# Interface edits in a minibinder against a Neisseria Mor domain protein

The binder covers a mostly helical surface of a Mor transcription activator domain-containing protein from Neisseria, where nonpolar side chains lie among charged and polar ones, bordered by loops.

Target sequence: MKLPKLTPENLPTVRPYLPDTFLQLETVAGTQTALLLVSEHGGEQFPVAKGATVQGRRRNARITALVGEAAALRLAAYGQQRNIAIPACRKARKVLRNREIRAAYDMAEGSGMTAAALARRYGLNQRAIFNILKRNE

Starting binder, 63 residues: SMTLSEQFNAAIDIIVELSKLLMRDDLSKEERRILEEAKDIVKKLKNSIFDAMQEEKRRERQQ

Computed backbone of the complex, before any changes:
């Protein structure tokens, strides 16, 4: 099941649910870069070379192409080892999904989306749907 | 006074500038050695600041 993506528009609404690692990436390289990394590589170890060697510059070509040279240099400086762990941000994205489910259910009271239909759509059982519907997130 | 987060980002800024200098192809061997050593020292400082930031968060959660 695919969770909703974090976007500049929804990010403020889920800040309490973001992992510290996302906040660190955002502080180091900016919000736009942090969102792009999560979208493209969430849950991955992304290689960032430390040095100015030919191999280092070649490996950094990937991240430079993705995020630009300024952000790539900051990420290389941020990394303690050969890789940066990119958070998947699943908790925040589940909150977004649960809000989608709640909105669809509230509309369904007047237009036909049931808890059973939502369970099928989101790959959850009906008990999970009802638990989501009673949460205040 | 500077917060740990501000110190961390200042260290990152310095590492970035040293990295830019090390990209020059007109450095002598001695200049390159000095810049690499400086960069290594600042990276160790950055890691120490990061550790302090994590300890600060841990202590705040215990309150």
């Amino acid at each position: 099941m695919k969770l909703p993506k974090l976007t500049p528009e929804n990010l403020p609404t889920v800040r309490p649910y973001l992992p510290d690692t996302f906040l660190q990436l955002e502080t180091v390289a900016g919000t736009q870069t942090a969102l792009l990394l999560v979208s493209e590589h969430g849950g991955e170890q992304f290689p960032v070379a430390k040095g100015a060697t030919v191999q280092g510059r070649r490996r950094n070509a990937r991240i430079t192409a993705l995020v630009g040279e300024a952000a790539a240099l900051r990420l290389a400086a941020y990394g303690q080892q050969r890789n940066i762990a990119i958070p998947a941000c699943r908790k925040a994205r589940k909150v977004l999904r649960n809000r989608e489910i709640r909105a669809a259910y509230d509309m369904a009271e007047g237009s036909g989306m049931t808890a059973a239909a939502l369970a099928r759509r989101y790959g959850l059982n009906q008990r999970a749907i009802f638990n989501i519907l009673k949460r205040n997130e | 006074s500077m917060t740990l987060s501000e110190q961390f980002n200042a260290a990152i800024d310095i590492i970035v500038e040293l990295s830019k200098l090390l990209m020059r192809d007109d450095l002598s061997k001695e200049e390159r050695r000095i810049l690499e050593e400086a960069k290594d020292i600042v990276k160790k400082l950055k890691n120490s600041i990061f550790d302090a930031m994590q300890e600060e968060k841990r202590r705040e959660r215990q309150q």

At the start, binder helix 1 lies against target L73, R74, A77 and Y78, while helix 2 reaches target D20, Q24 and the stretch from A77 to Q80. All structures and binding effects described here are computed, not measured. Each design applies edits to the best binder so far, called the incumbent.

## Design 1: N9E+K57N

Binder N9, in helix 1, hydrogen-bonds to target R74, and K57, in helix 2, forms a salt bridge with target D20. Predicted binding under N9E+K57N is impaired. The variant cannot be placed reliably on the target. Losing the lysine's charge may matter, but the edits are not separated. The starting binder remains the incumbent.

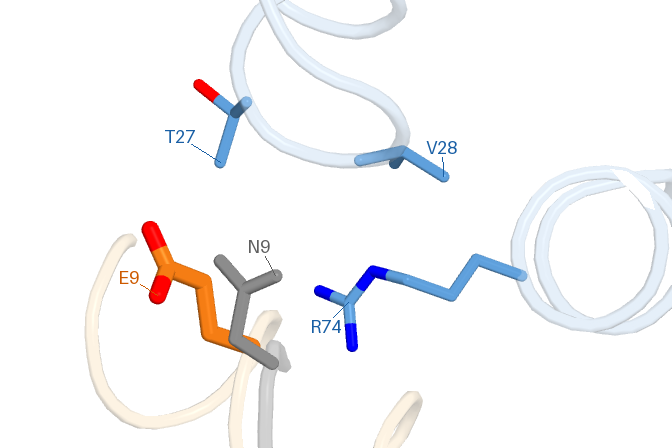
N9E with target T27, V28 and R74, showing the old side chain in gray, the new one in orange and target residues in blue. Dashes in these pictures mark polar contacts in a single prediction; the text counts only contacts that most of the models share.

## Design 2: K43E

K43, in helix 2, only grazes target K50. Binding after K43E is predicted to be stronger. E43 forms a salt bridge with that lysine, and binder M23 gains contact with target R57. Replacing like charges with an opposite pair probably explains the gain, and the edit is carried forward.

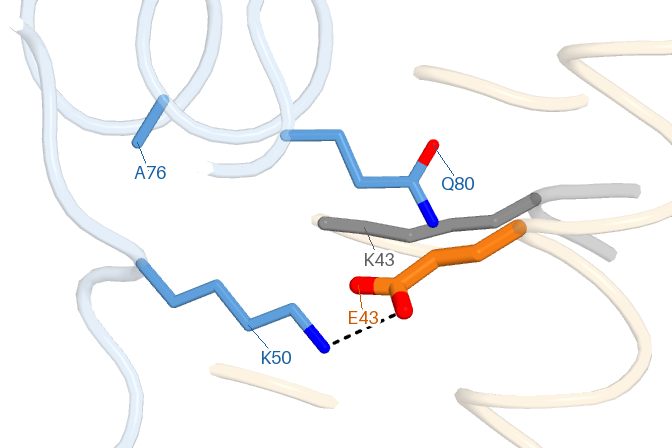
K43E with target K50, A76 and Q80.

## Design 3: M23Y+K46M

M23, in helix 1, rests on target R57, while K46, in helix 2, hydrogen-bonds to the backbone of target A77 and Y78. Altering the binder by M23Y+K46M loosens its modelled grip. No dependable pose emerges. Methionine cannot replace lysine's hydrogen bonds, although the bulkier tyrosine could also contribute. Neither edit is kept.

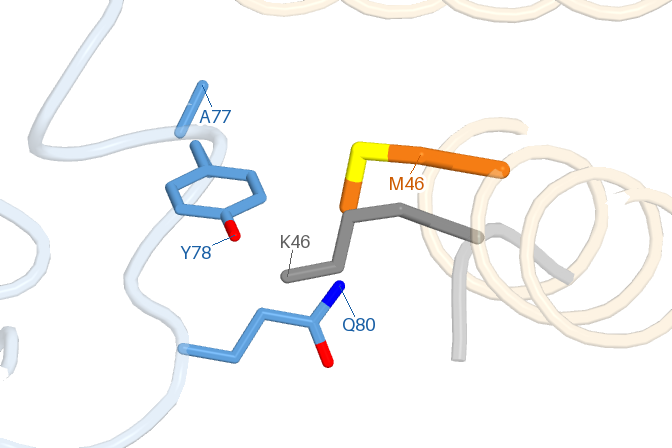
K46M with target A77, Y78 and Q80.

## Design 4: N9Y+V16Q

In the incumbent, N9 lightly brushes target T27, V28 and R74, and V16, also in helix 1, sits against target L73 and R74. Computed binding under N9Y+V16Q is impaired. The bound arrangement is uncertain. A polar amide may suit the valine's site poorly, or the tyrosine may be too large. The incumbent stands.

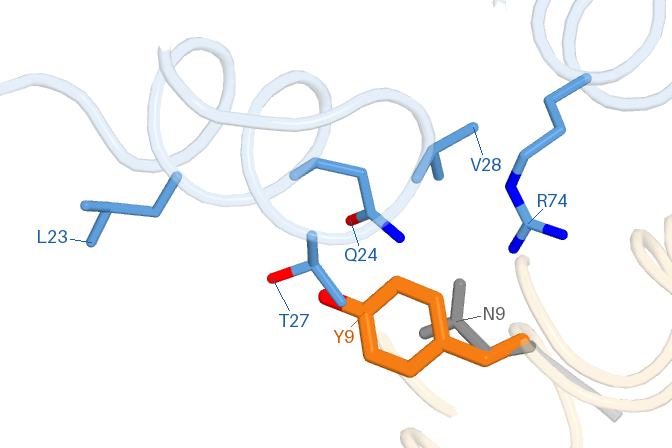
N9Y, with the variant laid onto the earlier design's pose, beside target L23, Q24, T27, V28 and R74.

## Design 5: N47D+R59E

In helix 2, N47 hydrogen-bonds to target Q80, while R59 has no lasting target contact. Expected binding after N47D+R59E is about the same. D47 only skims target Q80, E59 finds no steady partner, and binder M23 leaves target R57. The lost contacts appear to matter little here, and the incumbent is unchanged.

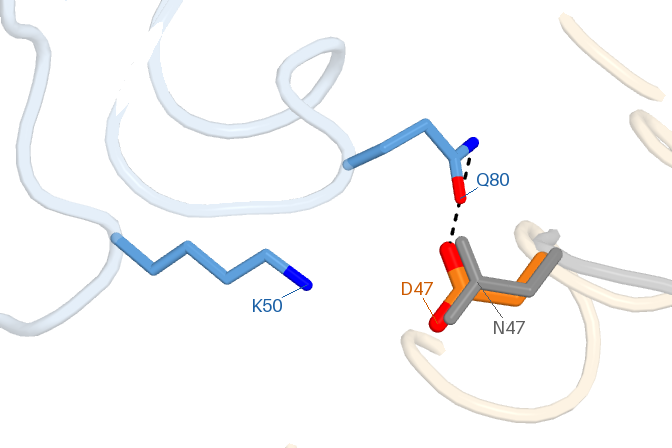
N47D with target K50 and Q80.

## Design 6: S19L

S19, in helix 1, makes no consistent contact with the target. The binder is altered by S19L, and its predicted grip is thereby greatly tightened. L19 packs against target L73, which binder V16 and K20 also contact. Leucine probably buries nonpolar surface that the small, polar serine cannot cover. S19L joins K43E in the incumbent.

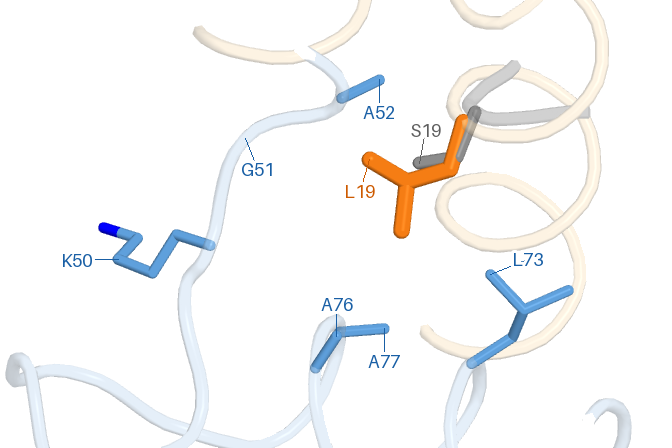
S19L with target K50, G51, A52, L73, A76 and A77.

## Design 7: L19K

L19 lies against target L73. Modelled binding under L19K is severely impaired. The variant has no well-defined placement, but a plausible cause is the cost of burying a charged amine beside a nonpolar side chain. Leucine stays.

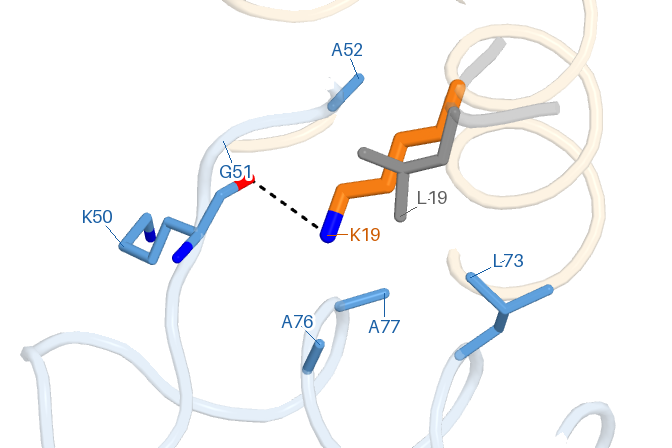
L19K with target K50, G51, A52, L73, A76 and A77.

## Design 8: N9Y+K57Y

Here N9 hydrogen-bonds to target R74, and K57 makes only marginal contact with target D20 and Q24. Predicted binding after N9Y+K57Y is much weaker. Y9 trades the hydrogen bond for packing on target T27 and V28, and Y57 leans on target D20. The rings apparently do not repay what they displace, though this pair alone cannot apportion the loss. Neither is kept.

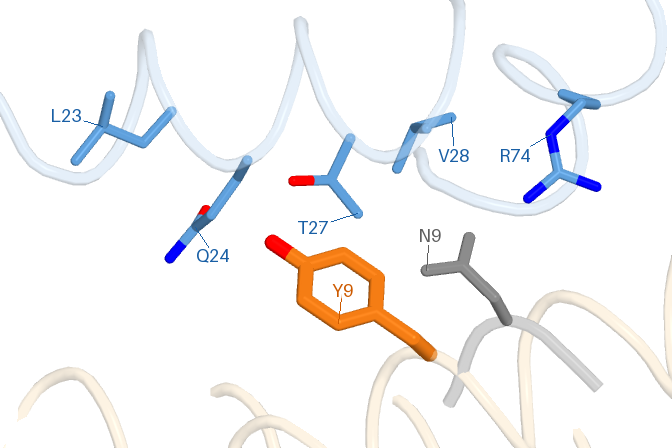
N9Y with target L23, Q24, T27, V28 and R74.

## Design 9: V16I+F50H

V16 contacts target L73 and R74, and F50, in helix 2, covers target Q24. With V16I+F50H, the binder's computed grip is greatly loosened. Its position on the target is unresolved. Isoleucine may crowd a snug site, or the smaller, more polar histidine may pack less well than phenylalanine. Both edits are dropped.

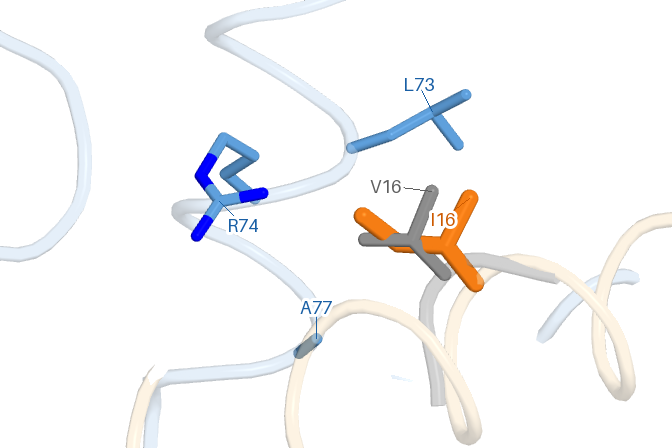
V16I with target L73, R74 and A77.

## Design 10: K57Y

K57 sits just within reach of target D20 and Q24. Binding under K57Y alone is predicted to be impaired. Y57 packs against target D20 and hydrogen-bonds to it, but a neutral ring may suit this acidic residue less than a positive charge does. The loss is smaller than in design 8, suggesting that N9Y adds its own penalty there. Lysine is retained.

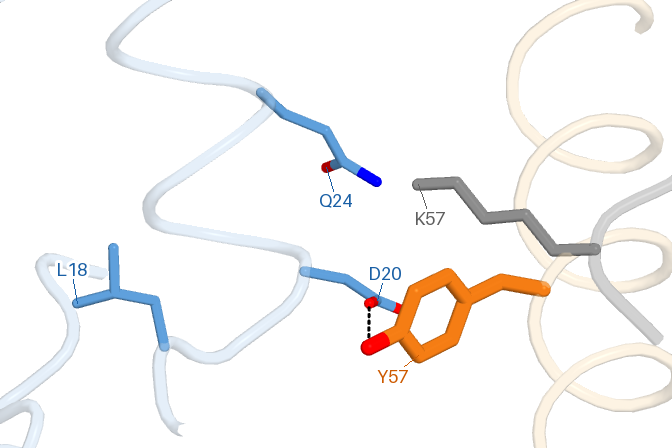
K57Y with target L18, D20 and Q24.

## Design 11: K20W

K20, in helix 1, lies along target L73. Modelled binding after K20W is much weaker. W20 contacts target E69 and L73, but binder N9 loses its hydrogen bond to target R74, E43 its salt bridge to target K50, and N47 its packing on target Q80. Binder K46 also nears the like charge of target K50. The large ring may shift the whole binder, and the edit is not kept.

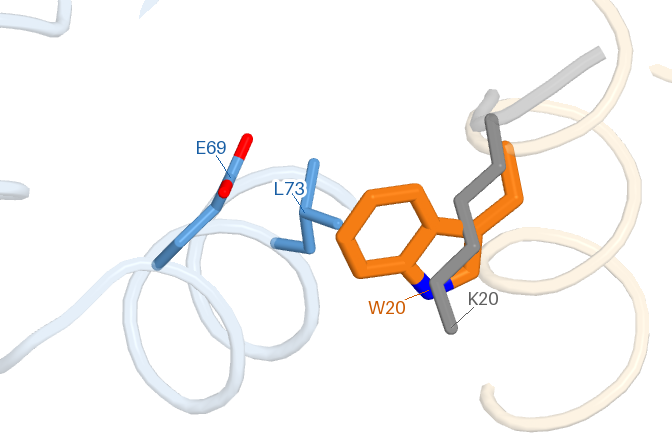
K20W with target E69 and L73.

## Design 12: L19M+N47Q

L19 rests on target L73, and N47 both packs against and hydrogen-bonds to target Q80. The binder is altered by L19M+N47Q, which loosens its expected grip. M19 makes only glancing contacts around target A52 and L73, Q47 keeps just the hydrogen bond, and binder K46 approaches target K50. Flexible methionine may seat less firmly than leucine, but either edit could be responsible. The incumbent stands.

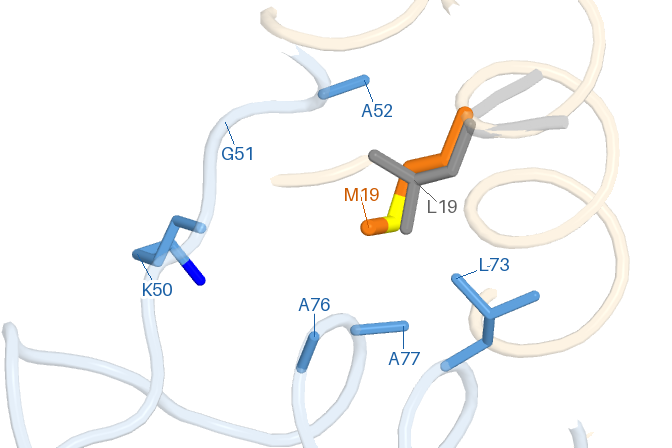
L19M with target K50, G51, A52, L73, A76 and A77.

## Design 13: I12L+L19V

I12, in helix 1, nestles among target R74, A77 and Y78, while L19 meets target L73. Predicted binding under I12L+L19V is severely impaired. L12 exchanges target Y78 for V28, and V19 contacts target A52 instead of L73. Losses elsewhere include the bridge from binder E43 to target K50. Both edits remain nonpolar, so shape probably matters at one or both sites. Neither is carried forward.

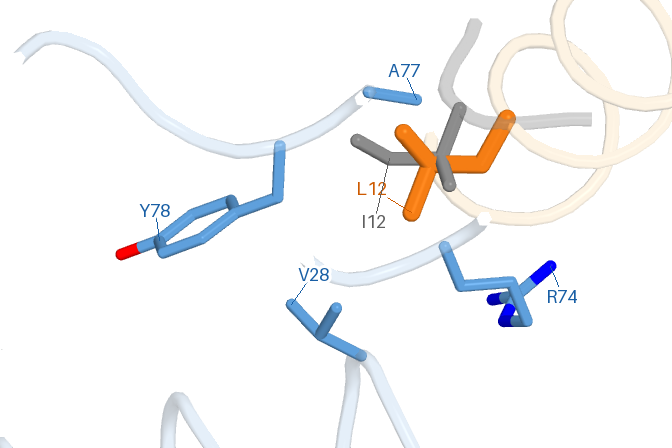
I12L with target V28, R74, A77 and Y78.

## Design 14: F8W+N9D

F8, in helix 1, sits against target V28 and Y78, and N9 hydrogen-bonds to target R74. Computed binding after F8W+N9D is stronger. W8 extends the ring's contacts to target Q24 and T27, D9 forms a salt bridge with target R74, and binder K57 gains one with target D20. Broader packing, charge pairing or both may outweigh lost packing at target A77 and Q80. This design becomes the incumbent.

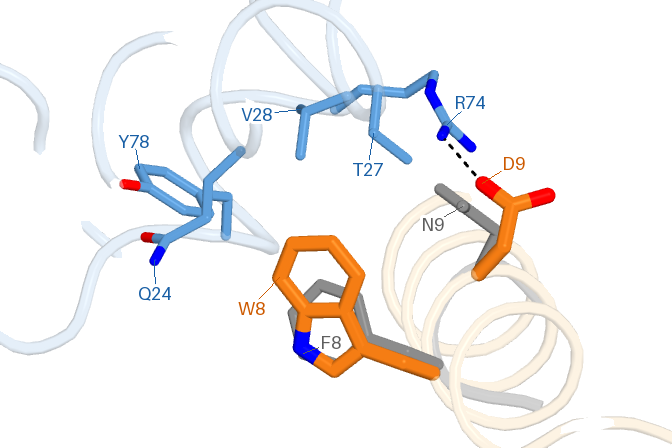
F8W+N9D with target Q24, T27, V28, R74 and Y78.

## Design 15: K46M

K46 donates hydrogen bonds to the backbone of target A77 and Y78. Altering the binder by K46M alone greatly loosens its predicted grip. M46 rests on target Q80 instead. Binder E36 replaces E43 as the partner of target K50, L19 leaves target L73, and R61 loses a salt bridge to target D20. The lysine probably anchors the binder on carbonyls exposed at the end of a target helix, and it is retained.

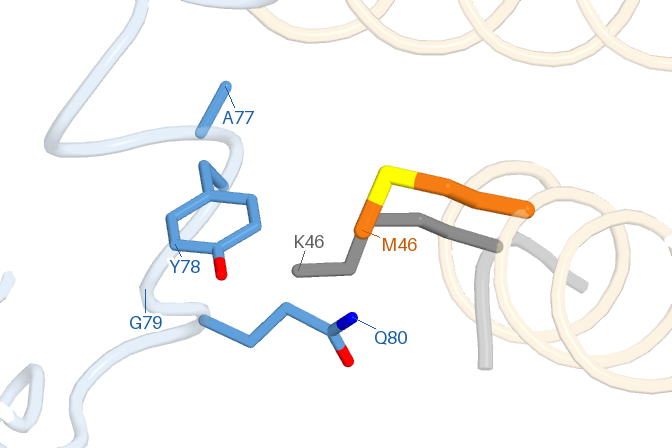
K46M with target A77, Y78, G79 and Q80.

## Design 16: W8Y+D9V

W8 spans target Q24, T27, V28 and Y78, and D9 pairs with target R74. Modelled binding under W8Y+D9V is improved. Y8 only brushes target V28 and Y78, V9 scarcely reaches target T27 and R74, and binder I12 regains target A77. Better seating of I12 may help, but the contacts do not readily explain the gain. Both edits enter the incumbent.

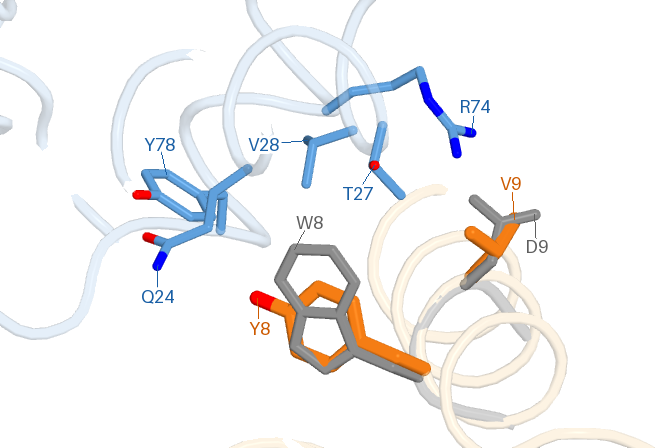
W8Y+D9V with target Q24, T27, V28, R74 and Y78.

## Design 17: S5Y+I12F

S5, early in helix 1, grazes target T27, while I12 fits against target R74, A77 and Y78. Expected binding after S5Y+I12F is much weaker. No trustworthy pose is available. Phenylalanine may overfill the isoleucine's site, though an effect of Y5 cannot be excluded. Both edits are dropped.

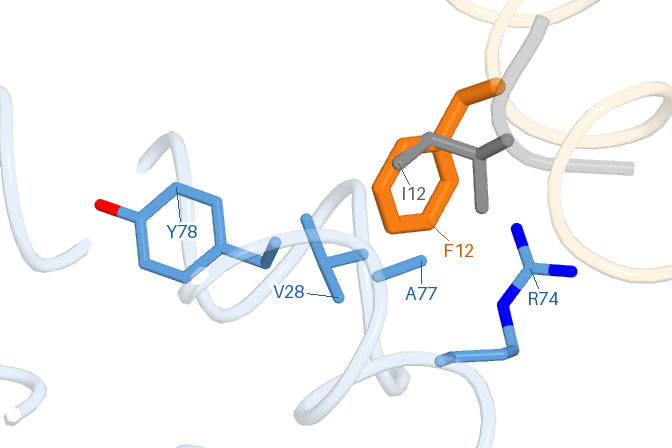
I12F with target V28, R74, A77 and Y78.

## Design 18: L19Q+K39E

L19 contacts target L73, and K39, in helix 2, lightly touches target K50. The binder is altered by L19Q+K39E, and its computed grip is thereby loosened. Q19 hydrogen-bonds to the backbone of target A52, and E39 forms a salt bridge with target K50. Binder K46 shifts from target Y78 toward Q80, and binder M23 from target R57 to G51. The new polar contacts probably fail to offset those lost, and neither edit is kept.

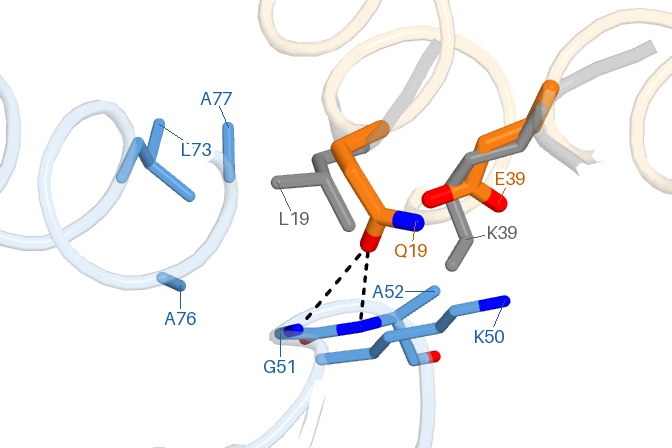
L19Q+K39E with target K50, G51, A52, L73, A76 and A77.

## The best design

Design 16 ranks highest, with far stronger predicted binding than the start and a confidently modelled interface. It differs from the start by F8Y+N9V+S19L+K43E.

Final sequence: SMTLSEQYVAAIDIIVELLKLLMRDDLSKEERRILEEAKDIVEKLKNSIFDAMQEEKRRERQQ

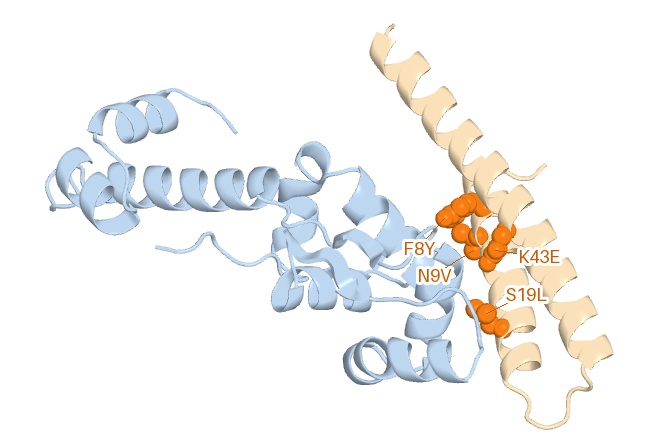
The whole final complex, with the target in pale blue, the binder in pale orange and side chains that differ from the start as orange spheres.

## What this target wants from a binder

The predictions favor an aliphatic face on helix 1, formed by I12, I15, V16 and L19, over target L73, R74, A77 and Y78. Leucine at position 19 has the clearest support: serine and lysine fare far worse, and methionine, valine and glutamine each appear in a losing pair. Around this core, binder D13 pairs with target R74, K20 lies on target L73, and M23 reaches target R57 and L73.

On helix 2, they favor lysine at 46 for hydrogen bonds to the target backbone, glutamate at 43 opposite target K50, and positive charge near target D20, supplied by K57 and R61. Binder F50 covers target Q24, while the hydrogen bond from N47 to target Q80 seems dispensable.

At the edge of the site, the best-ranked designs combine an aromatic residue at binder position 8 with a compact one at 9. The predictions disfavor a positive charge at 19 or 43, methionine at 46, tryptophan at 20, and tyrosine at 57 and probably at 9. Reshaping I12, V16 or F50 also looks risky, although that evidence comes only from paired edits. Added contacts bring no assured gain in predicted binding, particularly when they displace existing ones.